# Binding the Tryptophan and Strand Edge of RPABC3

A tryptophan on a short helix is the landmark of this site on RPABC3, a subunit shared by DNA-directed RNA polymerases I, II and III. Variants of a 63-residue minibinder were ranked against it, each compared with the best design so far, called the reference. All structures and outcomes here were computed, and none was confirmed by experiment.

Target: MSDPLLFDDTFTITAINSQKYDRVSRLSCTSSDSVTTFTLDINSELYPCAVGESVSMALASTLSLDGKEATGAKASWREVGAGEQTLANDYDYVCHGKVYRFEEAATQGNMAVFVSFGGLLLYLEGPYKKLAPLRIDYVYLLLKK

Starting binder: MKELTGTLEEAIEIAKEEDVPVQAIFPDGENVFILYPNGAFILLKRKNKNLSEKELIRIILLQ

The predicted pose of the binder on its target:
């Protein structure tokens, strides 16, 4: 049995900024211990958010509950549409995209991770230990409030 | 704005063929995909509901 979660933490939304496009807002979020932050472009019509809300955020390599990794682009939406329970059942907002860049952050001991979901961007910064499981690969972002 | 009825697989093919994002709305109105031409997606999902790719859905091309 393996854990499909590559990253998991609880955050508070600290800012919401309108983006150039309709329906998109950029969230700024900080973890409860303040050592991890992210910004995320979200579809604000589908997932309304407010400053001060708590949100749980996870990154996963697969939506399978037993941790088996599906392969290829076909597997991504078929994981959700198979009619069976998946990891997505526990979350409100699920994105599928690709980790495309890592950087050393200005804060010593931190790294920055960049993920694209159809052009909507996640920027995640935090300690190497928390972010070490992430790779240049496809990934699911899962949010719940 | 063009709206169709079809399956999730058909919506994904339309997004690729038309090279635009596609909104796919399940009958309950609470499960909604935005499907991108490159295979990325966003899903608003009601907890504890299983989705079936065999259901007929509303497909809206976003331009």
């Amino acid at each position: 049995m393996s854990d499909p979660l590559l990253f998991d933490d609880t955050f508070t939304i600290t800012a919401i900024n309108s983006q150039k496009y309709d329906r998109v807002s950029r969230l700024s979020c900080t973890s409860s211990d303040s050592v991890t932050t992210f910004t995320l472009d979200i579809n604000s019509e589908l997932y309304p958010c407010a400053v001060g809300e708590s949100v749980s955020m996870a990154l996963a390599s697969t939506l399978s509950l037993d941790g088996k990794e599906a392969t290829g682009a076909k597997a991504s939406w078929r994981e959700v549409g198979a009619g069976e329970q998946t990891l997505a059942n526990d979350y409100d907002y699920v994105c599928h995209g690709k980790v495309y860049r890592f950087e050393e952050a200005a804060t010593q001991g931190n790294m920055a991770v960049f993920v694209s979901f159809g052009g909507l961007l996640l920027y995640l910064e935090g300690p190497y230990k928390k972010l070490a499981p992430l790779r240049i690969d496809y990934v699911y972002l899962l949010l719940k409030k | 704005m063009k709206e169709l009825t079809g399956t999730l697989e058909e919506a994904i093919e339309i997004a690729k063929e038309e090279d635009v994002p596609v909104q796919a709305i399940f009958p309950d109105g609470e499960n909604v995909f935005i499907l991108y031409p490159n295979g990325a997606f966003i899903l608003l999902k009601r907890k504890n509901k299983n989705l079936s790719e065999k259901e007929l859905i509303r497909i809206i091309l976003l331009q």

In the starting model, binder Phe41, Leu43 and Lys45 made backbone hydrogen bonds with target His96, Val94 and Asp92. The binder's first helix rested on target Trp77, while its Val32, Ile34 and Leu44 gathered around target Leu46.

## The paired strand and its neighbors

Round 1 changed binder Leu43 to Glu, after which the complex showed severely impaired predicted binding. Leucine had hydrogen-bonded to target Val94 through its backbone, but the mutant could not be placed reliably. Glutamate has the same backbone groups, so the likely problem was a charge in greasy surroundings.

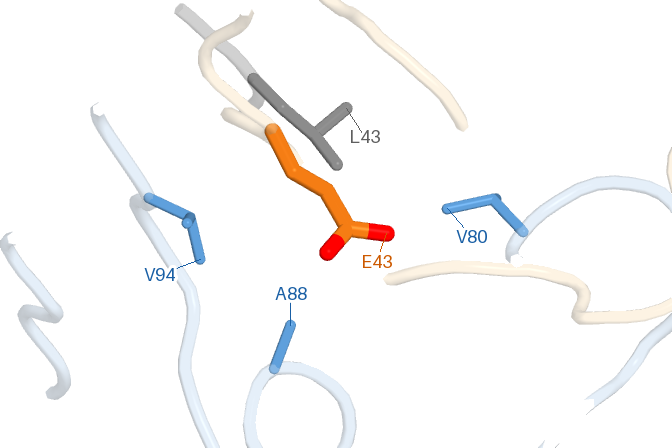
Binder Leu43 to Glu, with the old side chain gray, the new one orange, and target Val80, Ala88 and Val94 blue. The close-ups each come from a single predicted structure, whose polar contacts are dashed; the text counts only contacts that most of the models share.

With binder Leu44 to Lys in round 2, predicted affinity moved upward, and this variant became the reference. Lysine kept the contact with target Leu46 and added Tyr47, while binder Ile42 gained packing against target Leu120, and binder Lys47 against target Asp92. Lysine's long hydrocarbon stem probably stood in for leucine while leaving its charged tip exposed.

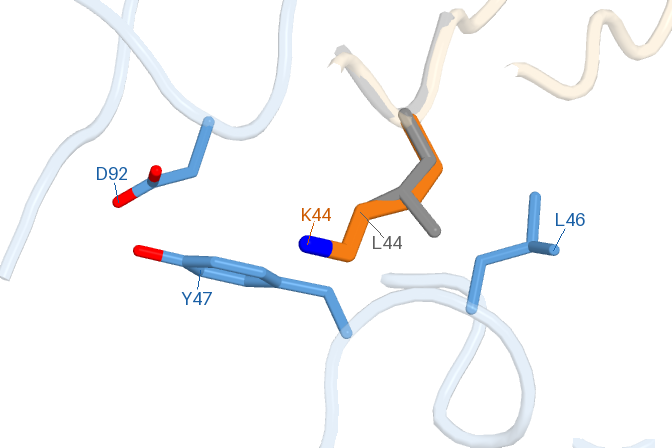
Binder Leu44 to Lys beside target Leu46, Tyr47 and Asp92.

The round 3 variant, binder Phe33 to Pro plus Asn50 to Gly, was expected to bind far more weakly than the reference. Phenylalanine had touched target Val80, and asparagine had hydrogen-bonded to target Gly83 and Asn89. No dependable complex emerged. Proline can disrupt a strand and glycine can loosen a loop, so either could have been responsible.

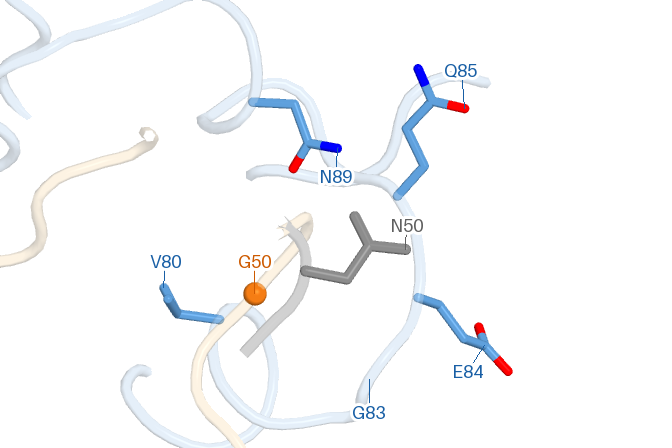
Binder Asn50 to Gly, overlaid on the earlier pose, near target Gly83, Glu84 and Asn89.

Following binder Phe33 to Ile and Lys45 to Leu in round 4, modelled binding was much poorer. Ile33 had no stable target contact, and Leu45 only grazed the target, without the backbone bond to its Asp92. Binder Leu43 picked up target Val80, but contacts elsewhere with target Trp77, Leu120 and Tyr47 were lost. Neither mutation was tested alone.

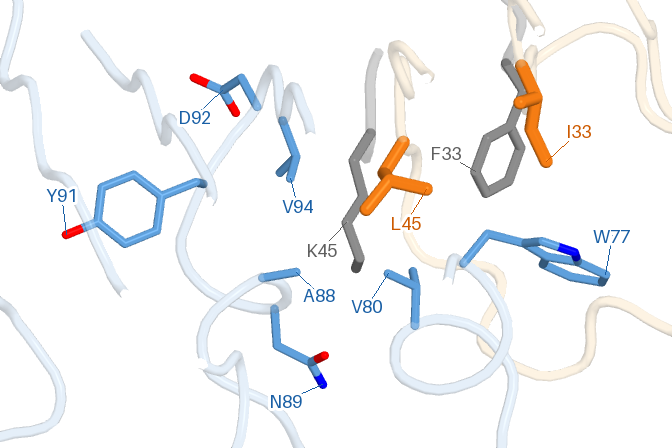
Binder Phe33 to Ile and Lys45 to Leu around target Val80, Ala88 and Asp92.

Under binder Leu43 to Val in round 5, computed affinity fell steeply. The pairing with target Val94 gave way to an uncertain pose. Valine generally suits strands, which suggests that this position needed leucine's reach or shape.

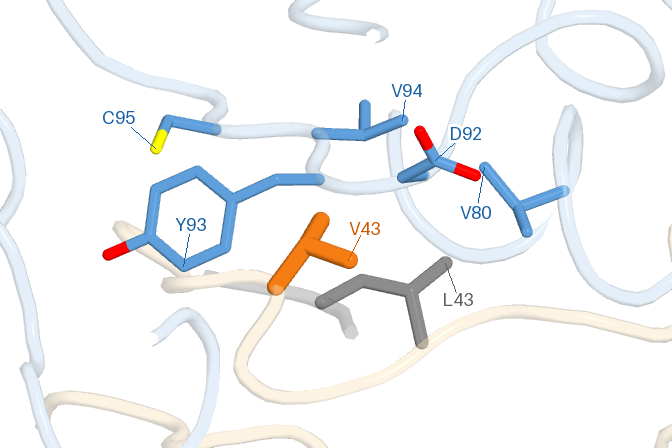
Binder Leu43 to Val, overlaid on the earlier pose, with target Val80 and Asp92 through Cys95.

Round 6 combined binder Ile42 to Leu with Lys44 to Glu, and was predicted to bind far less well than the reference. The old residues had covered target Tyr93, Cys95, Leu120, Leu46 and Tyr47, whereas the mutant had no convincing placement. Altered branching may have spoiled the fit, or glutamate may have been repelled by target Asp92.

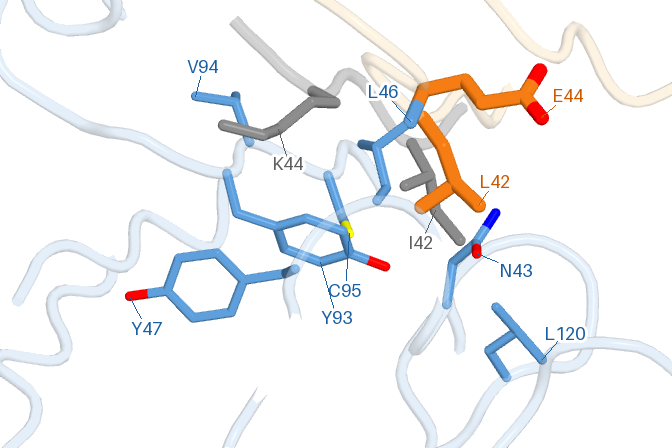
Binder Ile42 to Leu and Lys44 to Glu among target Leu46, Tyr47, Tyr93, Cys95 and Leu120.

After binder Leu43 to Ile in round 7, predicted binding deteriorated sharply. The backbone bond to target Val94 could no longer be assigned with confidence. Isoleucine matches leucine in size, so its branch next to the backbone was the plausible difficulty.

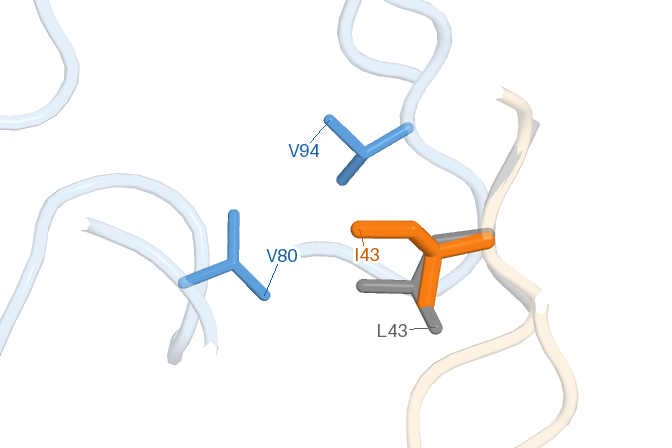
Binder Leu43 to Ile next to target Val80 and Val94.

## Around target Trp77

With binder Glu9 to Trp and Glu53 to Asp in round 8, predicted affinity rose, and both mutations joined Lys44 in the reference. Trp9 lay against target Trp77, giving up glutamate's salt bridge to target Arg78. Asp53 preserved the contacts with target Trp77 and Gly81.

Elsewhere, binder Leu43 gained packing against target Val94, binder Lys44 left target Tyr47, and binder Asn50 lost its hydrogen bond to target Gly83. Contact between the aromatic rings may have outweighed these losses, although the gain cannot be assigned to either mutation alone.

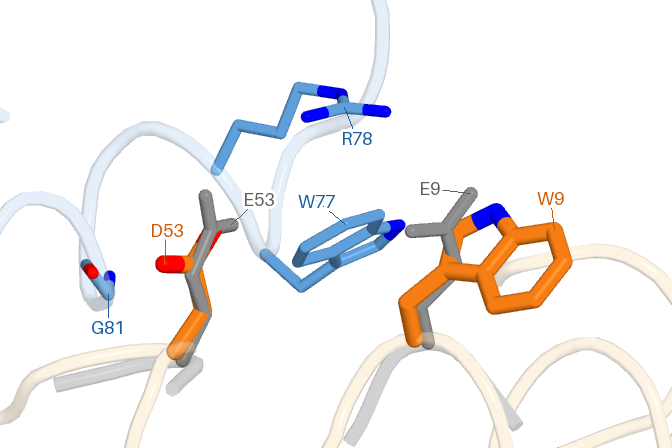
Binder Glu9 to Trp and Glu53 to Asp with target Trp77, Arg78 and Gly81.

## The hydrophobic residues of the binder's sheet

The round 9 variant, binder Ile34 to Asn, was expected to bind much more weakly than the new reference. Isoleucine had leaned on target Leu46, and the mutant found no trustworthy pose. A polar amide was presumably a poor partner for that leucine.

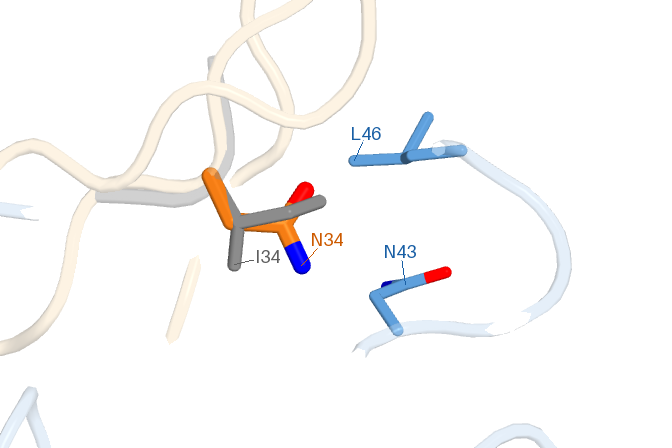
Binder Ile34 to Asn, overlaid on the earlier pose, near target Asn43 and Leu46.

Following binder Leu43 to Phe in round 10, modelled binding suffered heavily. Leucine had both packed against and hydrogen-bonded to target Val94, but with phenylalanine the arrangement was unresolved. The rigid ring was probably too bulky for the space.

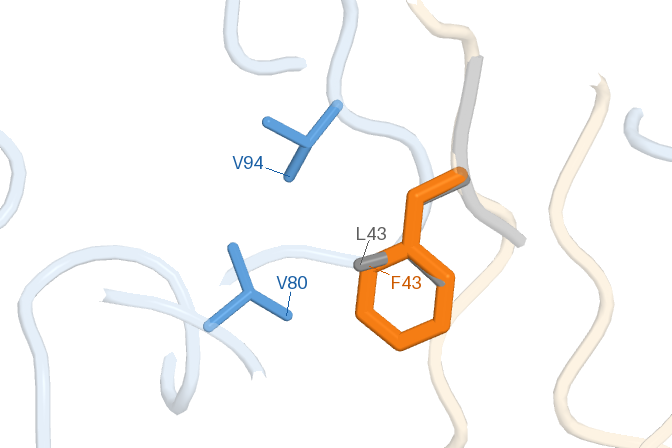
Binder Leu43 to Phe beside target Val80 and Val94.

Round 11 repeated binder Leu43 to Ile on the updated reference, and computed affinity again dropped a long way. No reliable pose replaced leucine's fit against target Val94. With charged, smaller, larger and isomeric replacements all disfavored, leucine's particular shape seemed to matter, either for docking or for the binder's own fold.

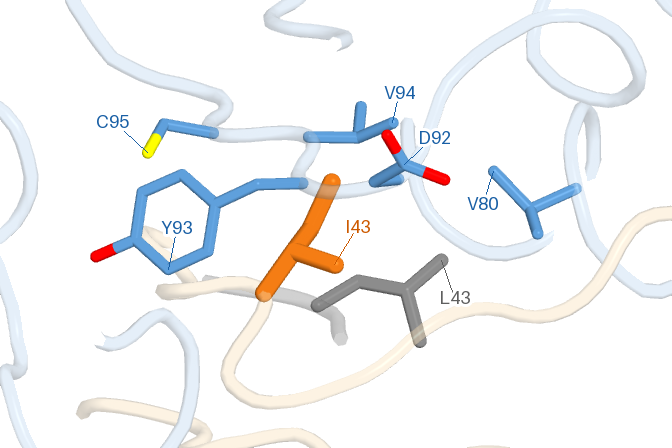
Binder Leu43 to Ile, overlaid on the earlier pose, with target Val80 and Asp92 through Cys95.

The round 12 variant, binder Tyr36 to Trp plus Ala40 to Ile, was predicted to fall far short of the reference in binding. Tyrosine had rested on target Gly118 and alanine on target Phe117, but the mutant's position was uncertain. Both mutations added bulk, so crowding by either was plausible.

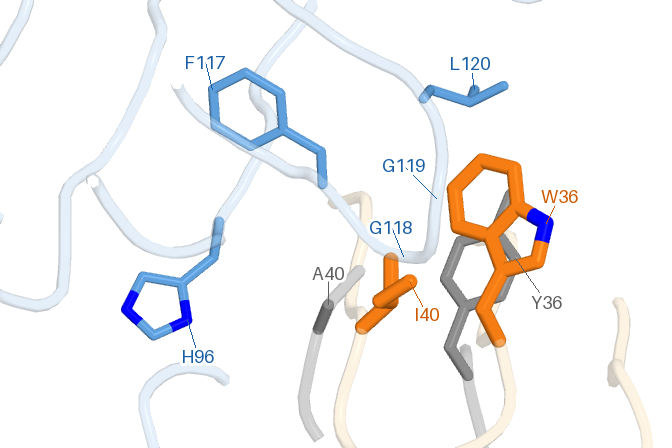
Binder Tyr36 to Trp and Ala40 to Ile, overlaid on the earlier pose, near target Phe117 and Gly118.

After binder Phe41 to Ser in round 13, the complex showed greatly weakened predicted binding. Phenylalanine had contacted target Ser76, Trp77 and His96 while pairing with the His96 backbone. Serine yielded no credible docking, probably because a small hydroxyl side chain could not fill the space between the target's helix and strand.

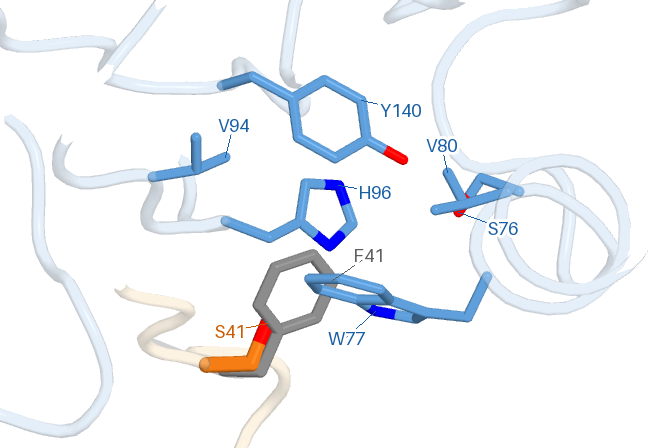
Binder Phe41 to Ser among target Ser76, Trp77, His96 and Tyr140.

## The first helix and the turn before the paired strand

Under binder Leu8 to Arg in round 14, predicted affinity plunged. Leucine had sat against target Trp77, and the mutant lacked a well-defined pose. Arginine can stack on tryptophan, but here its length and charge likely disturbed a snug nonpolar cluster.

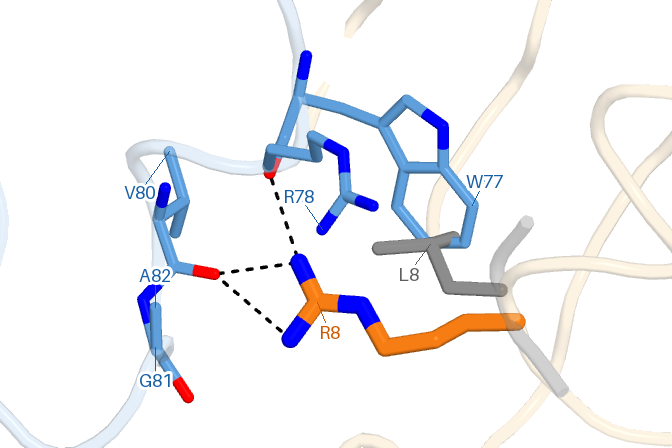
Binder Leu8 to Arg near target Trp77, Arg78 and Val80.

The round 15 variant, binder Gly39 to Gln, was expected to bind far more weakly than the reference. Glycine had only brushed target Ser76 and His96, so its contacts did not explain why the pose became unreliable. The position may lack room for a side chain, or require backbone angles that favor glycine.

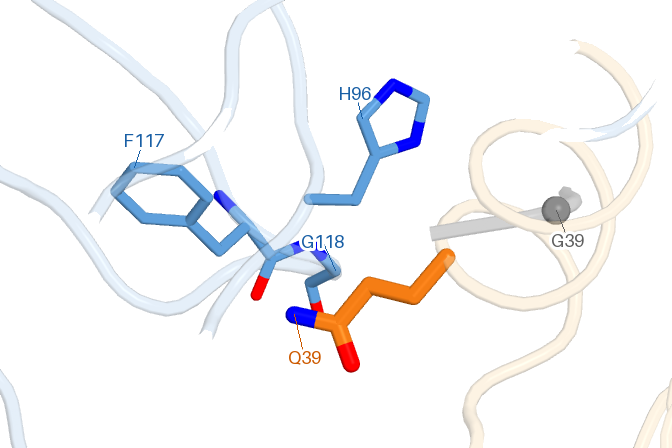
Binder Gly39 to Gln, overlaid on the earlier pose, with target His96, Phe117 and Gly118.

Following binder Asn38 to Asp in round 16, predicted binding improved, and the mutation was kept. Asparagine had made no consistent target contact, and aspartate only skimmed target Gly118. So faint a contact hardly explained the gain, though aspartate may have steadied the turn.

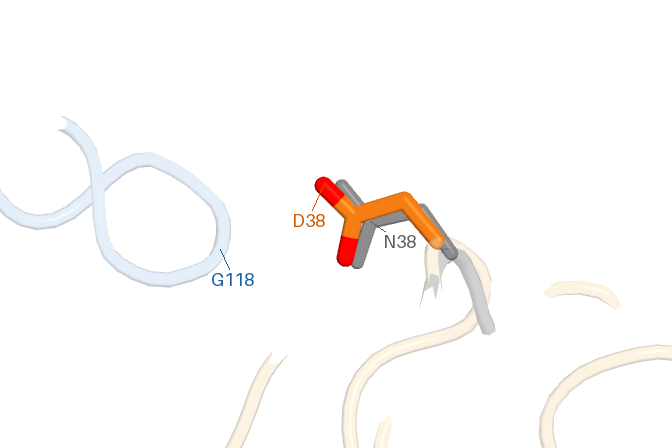
Binder Asn38 to Asp beside target Gly118.

## What the site wants from a binder

The best design carried Glu9 to Trp, Asn38 to Asp, Leu44 to Lys and Glu53 to Asp. It ranked far above the start, with a confidently predicted interface.

Best binder: MKELTGTLWEAIEIAKEEDVPVQAIFPDGENVFILYPDGAFILKKRKNKNLSDKELIRIILLQ

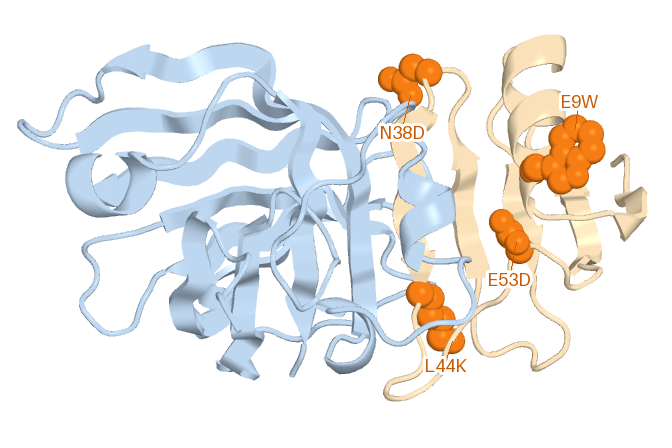
The whole final complex, with the target pale blue, the binder pale orange, and side chains that differ from the start as orange spheres.

The predictions favored a binder strand paired with target Asp92, Val94 and His96, carrying an aromatic ring at binder position 41 and specifically leucine at 43. Target Trp77 suited a nonpolar cluster of binder Leu8, Trp9 and Ile12, although Trp9 was only assessed together with Asp53. Target Leu46 suited hydrophobic Ile34 on the binder, with Lys44 alongside. At the binder's turn, Asp38 and Gly39 were preferred.

The predictions argued against polar or charged replacements at binder positions 8, 34, 41 and 43, and against even conservative swaps of Leu43. Paired mutations also suggested caution about adding bulk at binder positions 36 and 40, making 44 acidic, or disturbing Phe33, Ile42, Lys45 and Asn50.